# Mutational analysis of a minibinder against a methyltransferase domain

The target was a methyltransferase domain-containing protein from Actinomycetes.

Target sequence: MAYGRRAAEYIARFGSVDSIPTVYRDLIEAWGRAVDGPAIDVGCGPGQWTALLHELGVDVRGVDPVPEFVADARVRFPHLRFDLGEAAALDVDDAGLGGILAWYSLIHVRPERVGEVLAEFARVLRPGGSLLVGFFTGEELIEFDHAVTPAYFWPVDDLRAVVEDAGFTVTSTRTRTDPPARPHGDLIAHRARQSY

Starting minibinder sequence: MNVREVKSRAFKKIYITDLEGKTAEQILKIFYDLYVKVARELYGDSVSDEEIDDAMFSEEVMEDFADFYLNLKQGGNR

Predicted complex (target, then binder):
């Protein structure tokens, strides 16, 4: 009895839960249509966003440091490229990419090392190349125990600052809160064009 | 009761393929049953059913479930 009412009350807080994946898909799709050149889905997990970008005609591959995720992605999408790799050391020449997607992948990086990852993103992106980041947002930059592995909340302004310090111009920041899920943020940035 | 340890073990026991095609309500029930099972494995009768239910429906655990569910609907397999 207590479970049934509590569960119903909890599920009612989801609102239109089935529409939330569409909101994220619409954002990533719009971003992908604007990408000019090759792209990497960094922290691709099981590969669903890599597959979306490929269907849009983007020259894209996925990279993830977890061997099981790469193996799963390869089974699910056998015609796509997925590589085992780390965000801080991408196997790409300088200025080789038009886009990077980092969807809920930076949140597991210790904040003091995020600048290192973003420096690598700046190295491999061409001037004007695009970066889309999805993340948990909040009022304070803090670690939390997320399900199985730790993650970090990022205030939008803190993440913007670190991204800009790495040589990007942030052109869009958005947040949304869909209780009971944790607050979401997304950020679009472009590698700054060098005057000299 | 160590809520963090119980939720972590319960999430680790979820098989993604068992969740395909299920509603949020059905998946919540599966997670709840795993959560109760883990709590009883760790604490036996030293915790009441009400204590387990209060911990399960705590904001921390329910936020983790919501994030898990949304990731699953995006095609994730964690």
């Amino acid at each position: 009895m207590a479970y049934g009412r509590r569960a119903a009350e909890y599920i009612a807080r989801f609102g239109s839960v089935d529409s939330i994946p569409t909101v994220y898909r619409d954002l990533i799709e719009a971003w992908g249509r604007a990408v000019d050149g090759p792209a990497i889905d960094v922290g691709c997990g099981p590969g669903q966003w890599t597959a979306l970008l490929h269907e849009l005609g983007v020259d894209v591959r996925g990279v993830d440091p977890v061997p099981e995720f790469v193996a799963d992605a390869r089974v699910r999408f056998p015609h796509l490229r997925f590589d085992l790799g780390e965000a801080a050391a991408l196997d790409v020449d300088d200025a080789g990419l038009g886009g990077i997607l980092a969807w809920y992948s930076l949140i597991h990086v210790r904040p003091e090392r995020v600048g290192e990852v973003l420096a690598e993103f700046a190295r491999v992106l061409r001037p004007g190349g695009s970066l889309l980041v999805g993340f948990f947002t909040g009022e304070e930059l803090i670690e939390f125990d997320h399900a199985v592995t730790p993650a970090y909340f990022w205030p939008v302004d803190d993440l913007r600052a670190v991204v800009e310090d790495a040589g990007f111009t942030v052109t869009s920041t958005r947040t949304r809160t869909d209780p009971p899920a944790r607050p979401h943020g997304d950020l679009i940035a472009h590698r700054a064009r060098q005057s000299y | 009761m160590n809520v963090r340890e119980v939720k972590s073990r319960a999430f680790k026991k979820i098989y993604i393929t068992d969740l395909e095609g299920k509603t949020a309500e059905q998946i919540l029930k599966i997670f709840y049953d795993l959560y109760v099972k883990v709590a009883r494995e760790l604490y036996g009768d030293s915790v009441s059913d009400e204590e387990i239910d209060d911990a399960m429906f705590s904001e921390e655990v329910m936020e983790d479930f919501a994030d898990f569910y949304l990731n699953l609907k995006q095609g994730g397999n964690r």

Every structure and binding outcome described here was predicted by computation, and none was measured.

## Helical contacts and a connecting loop

Trial 1 introduced E25V into binder helix 2, and the mutation was predicted to be neutral. Both glutamate and valine rested against target I11, suggesting that this contact needed some hydrocarbon surface but no charge. The starting design was retained.

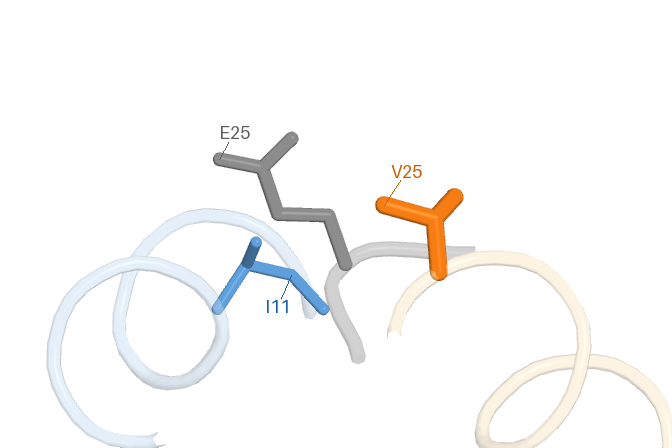
E25V is shown beside target I11, with the old side chain in gray, the new one in orange and the target in blue. Dashes in these pictures mark polar contacts in a single prediction; some don't hold up in repeat predictions, and the text doesn't count them.

In trial 2, E63F in helix 4 was computed to make little difference. Glutamate had formed a salt bridge with target R182, whereas phenylalanine simply lay against that arginine. New helix 1 contacts with target V66, E68 and D72 may have offset the lost ion pair. The mutation was not kept.

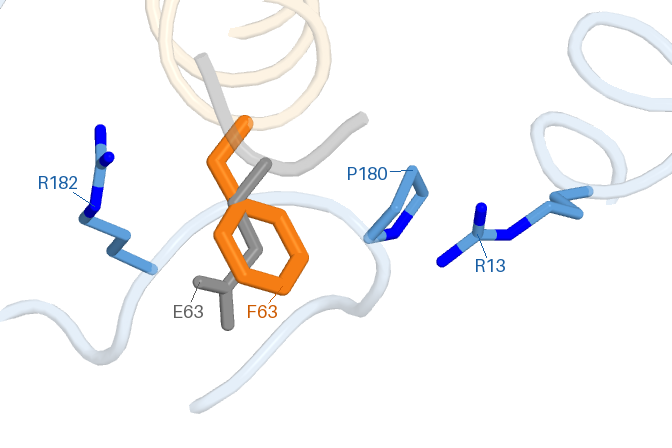
E63F is shown with target R13, P180 and R182.

The loop mutation T17I, in trial 3, was predicted to impair binding severely. Threonine had made no consistent contact with the target, yet the variant could not be placed reliably. The contacts did not explain this result.

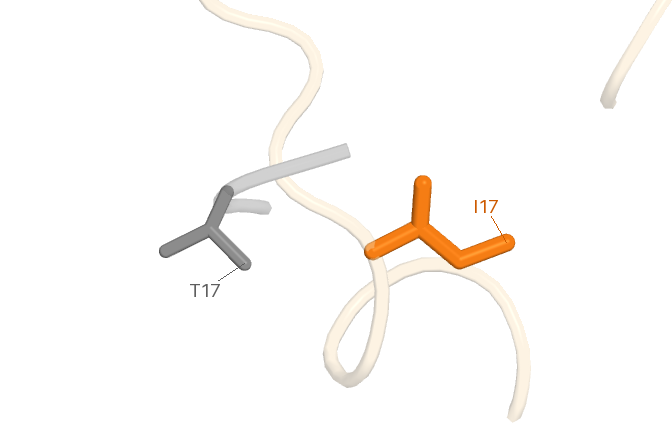
T17I is shown with no target residue close enough to draw.

Trial 4 tested K7T in helix 1, which was computed to be unfavorable. Lysine had donated a hydrogen bond to the backbone of target D145. Threonine made no lasting contact, probably because it was too short to span the gap.

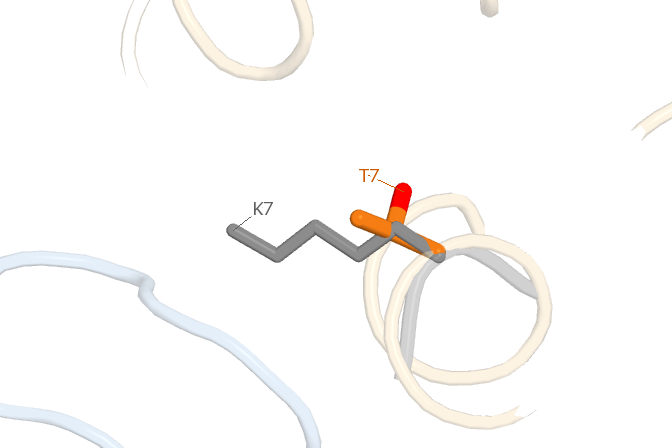
K7T is shown without target residues, as none lies near enough.

D67G in helix 4, the mutation of trial 5, was predicted to be strongly deleterious. Aspartate had touched target F136, hydrogen-bonded to target H146, and engaged target R182 through both a salt bridge and a hydrogen bond to its backbone. With glycine, no dependable binding arrangement emerged. Removing the carboxylate presumably dismantled this network, and the flexibility of glycine may also have weakened the helix.

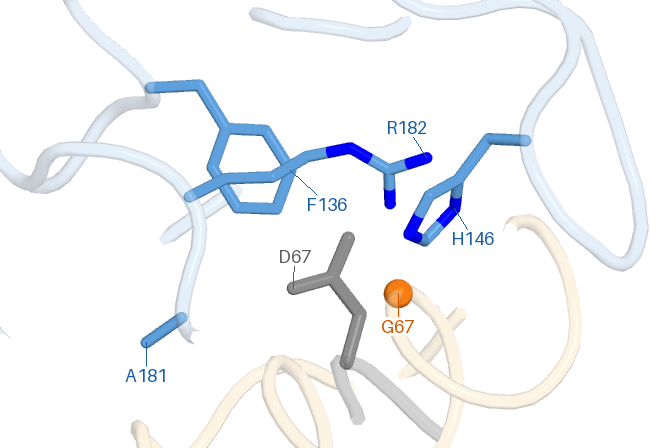
D67G is shown among target F136, H146, A181 and R182.

Trial 6 combined K12R in helix 1 with E59L in helix 4, and the pair was computed to be highly unfavorable. Binder K12 had leaned on target V148, and binder E59 had formed a salt bridge with target R13. The variant's position on the target was uncertain. Loss of the salt bridge was a plausible cause, but the two effects could not be separated. The starting sequence remained the best design so far.

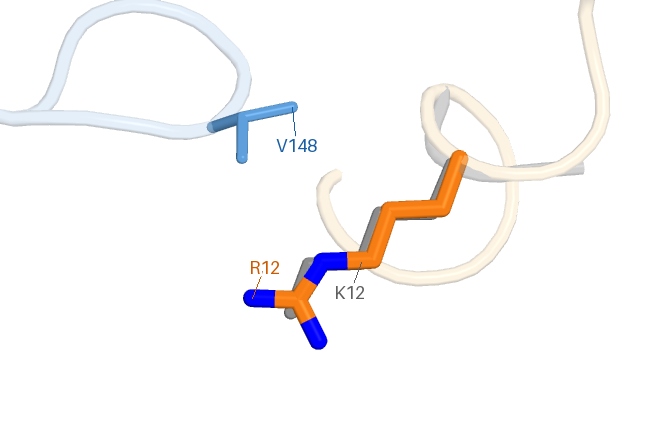
K12R is shown next to target V148.

## Helices 2 and 4 near target I11 and R182

In trial 7, A24L in helix 2 and L72F in helix 4 were together predicted to improve binding. Alanine had only grazed target I11, whereas leucine reached across the hydrophobic patch of target I11, F14 and V17. Binder position 72 had no persistent target contact before or after. Elsewhere, binder R78 gained a salt bridge with target E29 while approaching the like-charged target R25. Better coverage of the patch offered the simplest explanation, although neither mutation was tested alone. Both were carried forward.

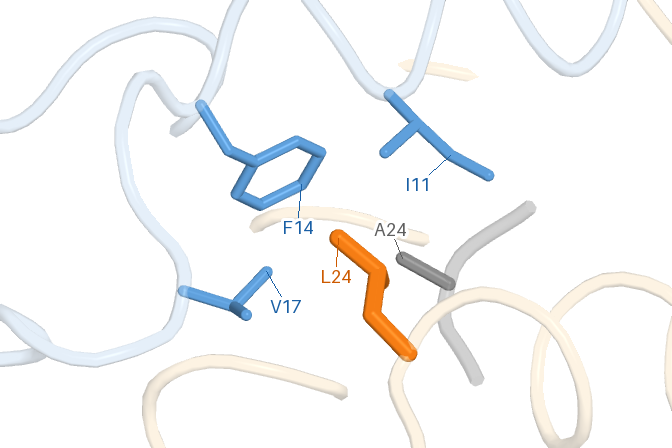
A24L is shown with target I11, F14 and V17.

Trial 8 added E63L, which was computed to be favorable. Leucine stayed against target R182 but gave up the salt bridge. In helix 1, binder Y15 and I16 gained contact with target F69, and I16 exchanged target P46 and R76 for D72. Because phenylalanine at binder position 63 had been neutral in the starting design, removing the charge seemed insufficient as an explanation; the smaller size of leucine or its preference for helices may have mattered. This variant became the best design so far.

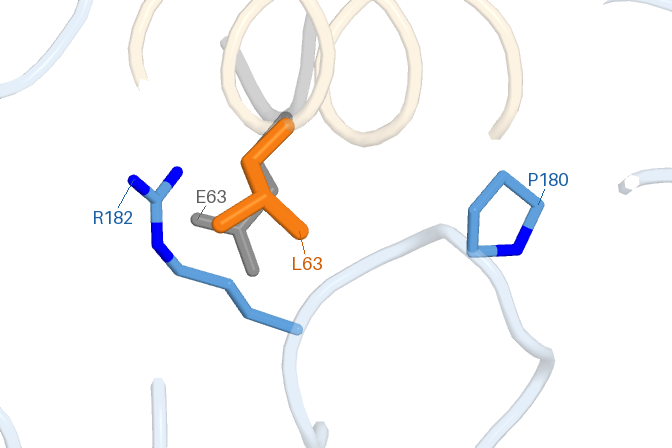
E63L is shown beside target P180 and R182.

L28F in helix 2 was predicted to be deleterious in trial 9. Leucine had fitted against target A7, Y10 and I11, and phenylalanine kept these partners while adding target Y3. However, binder Y15 and I16 lost touch with target F69. The larger ring may have shifted the binder, gaining a local contact at the expense of distant ones. Leucine was retained.

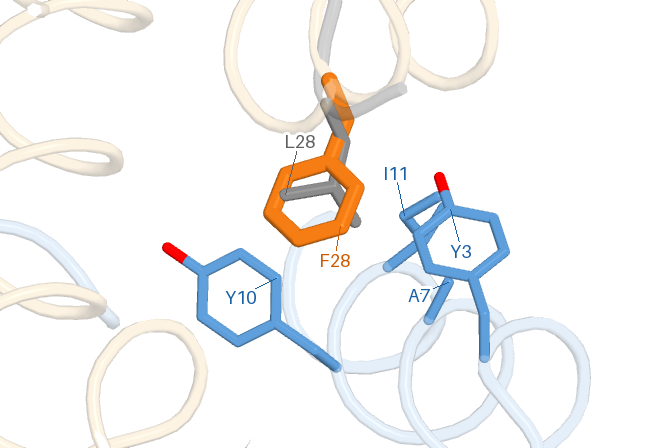
L28F is shown among target Y3, A7, Y10 and I11.

## Aromatic and polar positions around the interface

Trial 10 made Y15M in helix 1, a change predicted to impair binding. Tyrosine had lain against target F69, whereas methionine met target D72 instead, and binder I16 also left F69. A flexible side chain was apparently a poor substitute for a ring beside this aromatic residue.

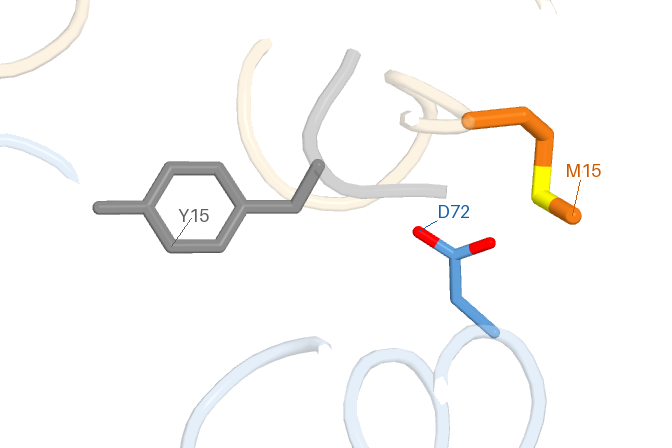
Y15M is shown with target D72.

For trial 11, the computed effect of Y35F in helix 2 was unfavorable. Neither residue consistently touched the target, so no direct contact accounted for the outcome. Binder Y15 and I16 parted from target F69, and binder L70 from target I20, hinting that the hydroxyl helped maintain the binder's own shape.

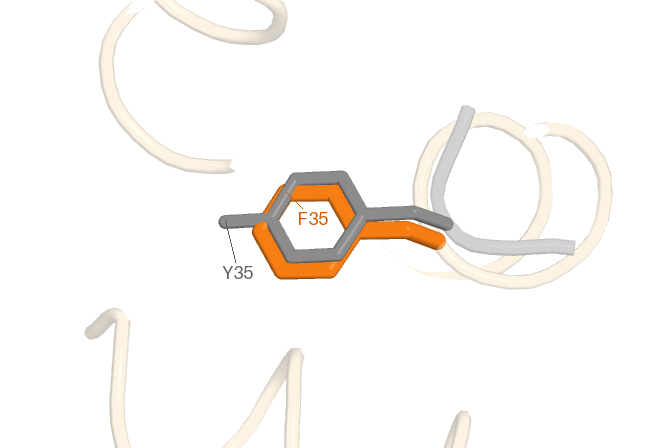
Y35F is shown with no target residue in drawing range.

In trial 12, N71Q in helix 4 was predicted to be deleterious. Glutamine preserved the hydrogen bond that asparagine had made to target W103 and added contacts with target Y24 and Y104. Meanwhile, helix 1 lost contacts with target F69 and D72. As with L28F, the extra bulk may have disturbed the fit elsewhere. The trial 8 variant remained the best design so far.

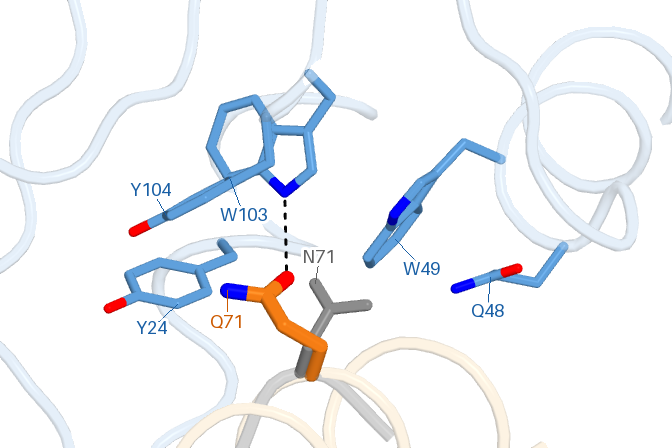
N71Q is shown with target Y24, Q48, W49, W103 and Y104.

## Helix 4 between target F14 and R182

Trial 13 examined A66Y, which was predicted to leave binding about the same. Tyrosine kept alanine's contacts with target F14, P180 and A181 and reached target V17, but the hydrogen bond from this position's backbone to target Y10 disappeared. The site seemed to accommodate a ring without net benefit, and alanine stayed.

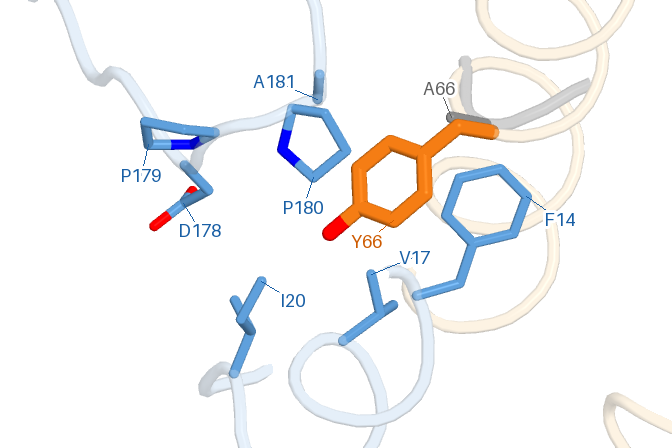
A66Y is shown with target residues including F14, V17, P180 and A181.

I16K in helix 1 was paired with A66F in trial 14, and the combination was computed to be strongly unfavorable. Isoleucine had nestled against target F69 and D72, whereas lysine merely brushed target E68, D72 and R76. Phenylalanine touched target F14, V17 and P180, much as tyrosine had, and the salt bridge between binder E59 and target R13 was lost. The neutrality of A66Y made I16K the likelier cause, though it was never isolated. Neither mutation was kept.

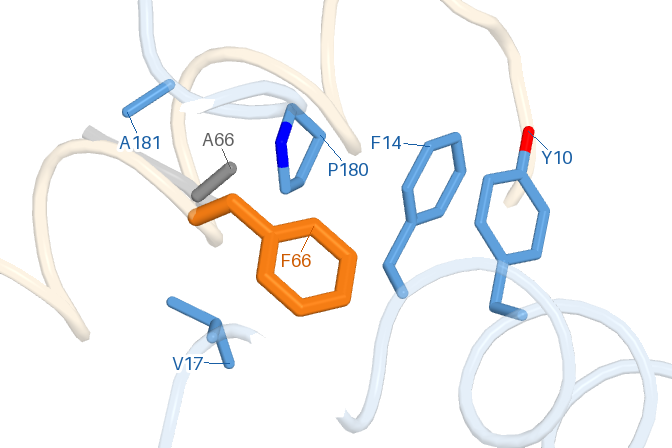
A66F is shown among target Y10, F14, V17, P180 and A181.

Trial 15 introduced E59V and was predicted to impair binding. The salt bridge to target R13 vanished, valine found no regular partner, and binder Y15 and I16 drew away from target F69. Along with trial 6, this suggested that a negative charge was useful here, although valine's poor fit to helices could also have contributed. Glutamate was retained.

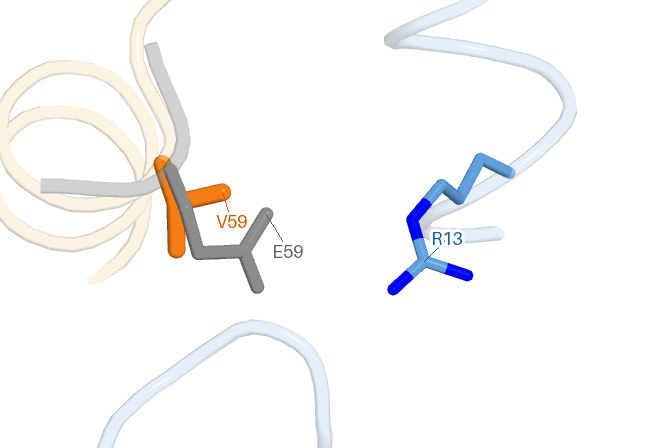
E59V is shown next to target R13.

Trial 16 joined E60K to the reversion L63E, with a predicted effect that was deleterious. Binder E60 had sat near the like-charged target D145, and its replacement only skimmed target R182. Binder E63 regained its salt bridge with R182, but the helix 1 contacts acquired in trial 8 were lost. The result was consistent with a preference for leucine at position 63, though the share due to E60K was unknown. The best design so far was unchanged.

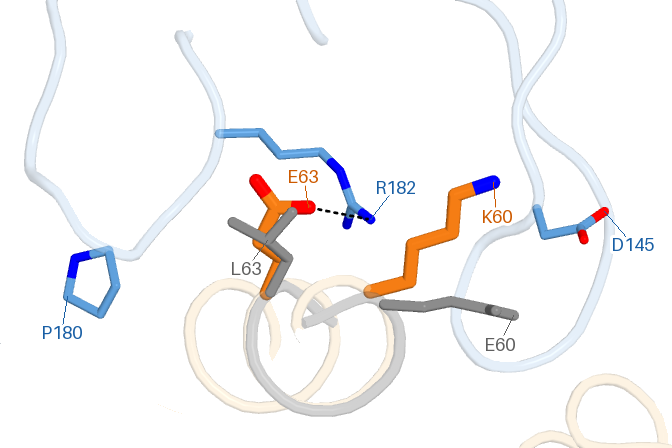
L63E and E60K are shown with target D145, P180 and R182.

## Helix 1 around target V148

S8W, tested in trial 17, was predicted to be neutral. Serine had touched target V148 and hydrogen-bonded to its backbone. Tryptophan bonded to the backbone of target H146 instead and spread over target A147 through P150, while binder L70 lost target I20. The gains and losses may have cancelled, and serine was kept.

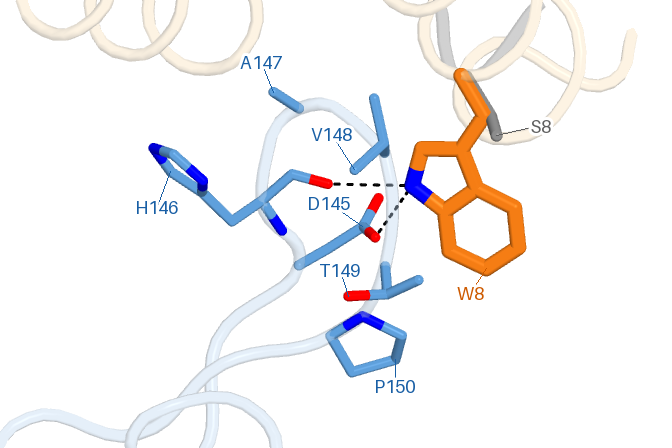
S8W is shown alongside target residues D145 through P150.

In trial 18, K12I was predicted to be beneficial. Lysine had contacted only target V148, whereas isoleucine also lay against target E68 and F69. Binder R4 gained hydrogen bonds to the backbone of target H146 and V148, although several contacts with target Y10 were lost. The branched hydrophobic side chain probably filled the space between target F69 and V148 more effectively, and it was adopted.

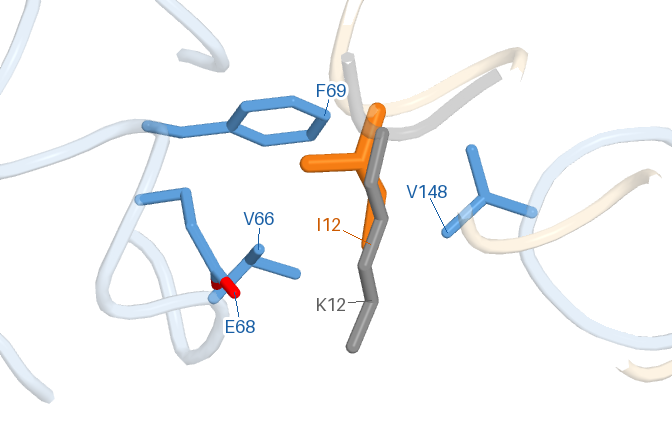
K12I is shown with target V66, E68, F69 and V148.

## The interface as a whole

The best design overall came from trial 18 and carried K12I, A24L, E63L and L72F. It was predicted to bind far better than the starting design, and its interface was modelled with confidence.

Final minibinder sequence: MNVREVKSRAFIKIYITDLEGKTLEQILKIFYDLYVKVARELYGDSVSDEEIDDAMFSEEVMLDFADFYLNFKQGGNR

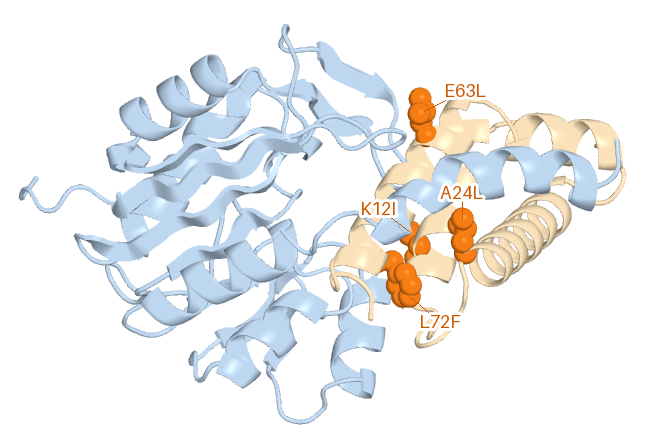
The final complex is shown with the target in pale blue, the binder in pale orange and the side chains that differ from the start as orange spheres.

The predictions favored a binder with aliphatic side chains of moderate size: isoleucine at position 12 against target F69 and V148, leucine at 63 against target R182, and probably leucine at 24 against target I11 and F14, though that was tested only with L72F. They also favored an aromatic residue at binder position 15 and probably a hydrophobic one at 16. Contact between this pair and target F69 was repeatedly lost in unfavorable variants.

Among polar binder residues, the predictions favored keeping D67 for target H146 and R182, E59 for target R13, and the long K7 for the backbone of target D145. They argued against enlarging binder L28 or N71, and against the more hydrophobic replacements tried at binder T17 and Y35, even though those residues lacked direct contacts. Large rings at binder positions 8, 63 and 66 brought no predicted advantage.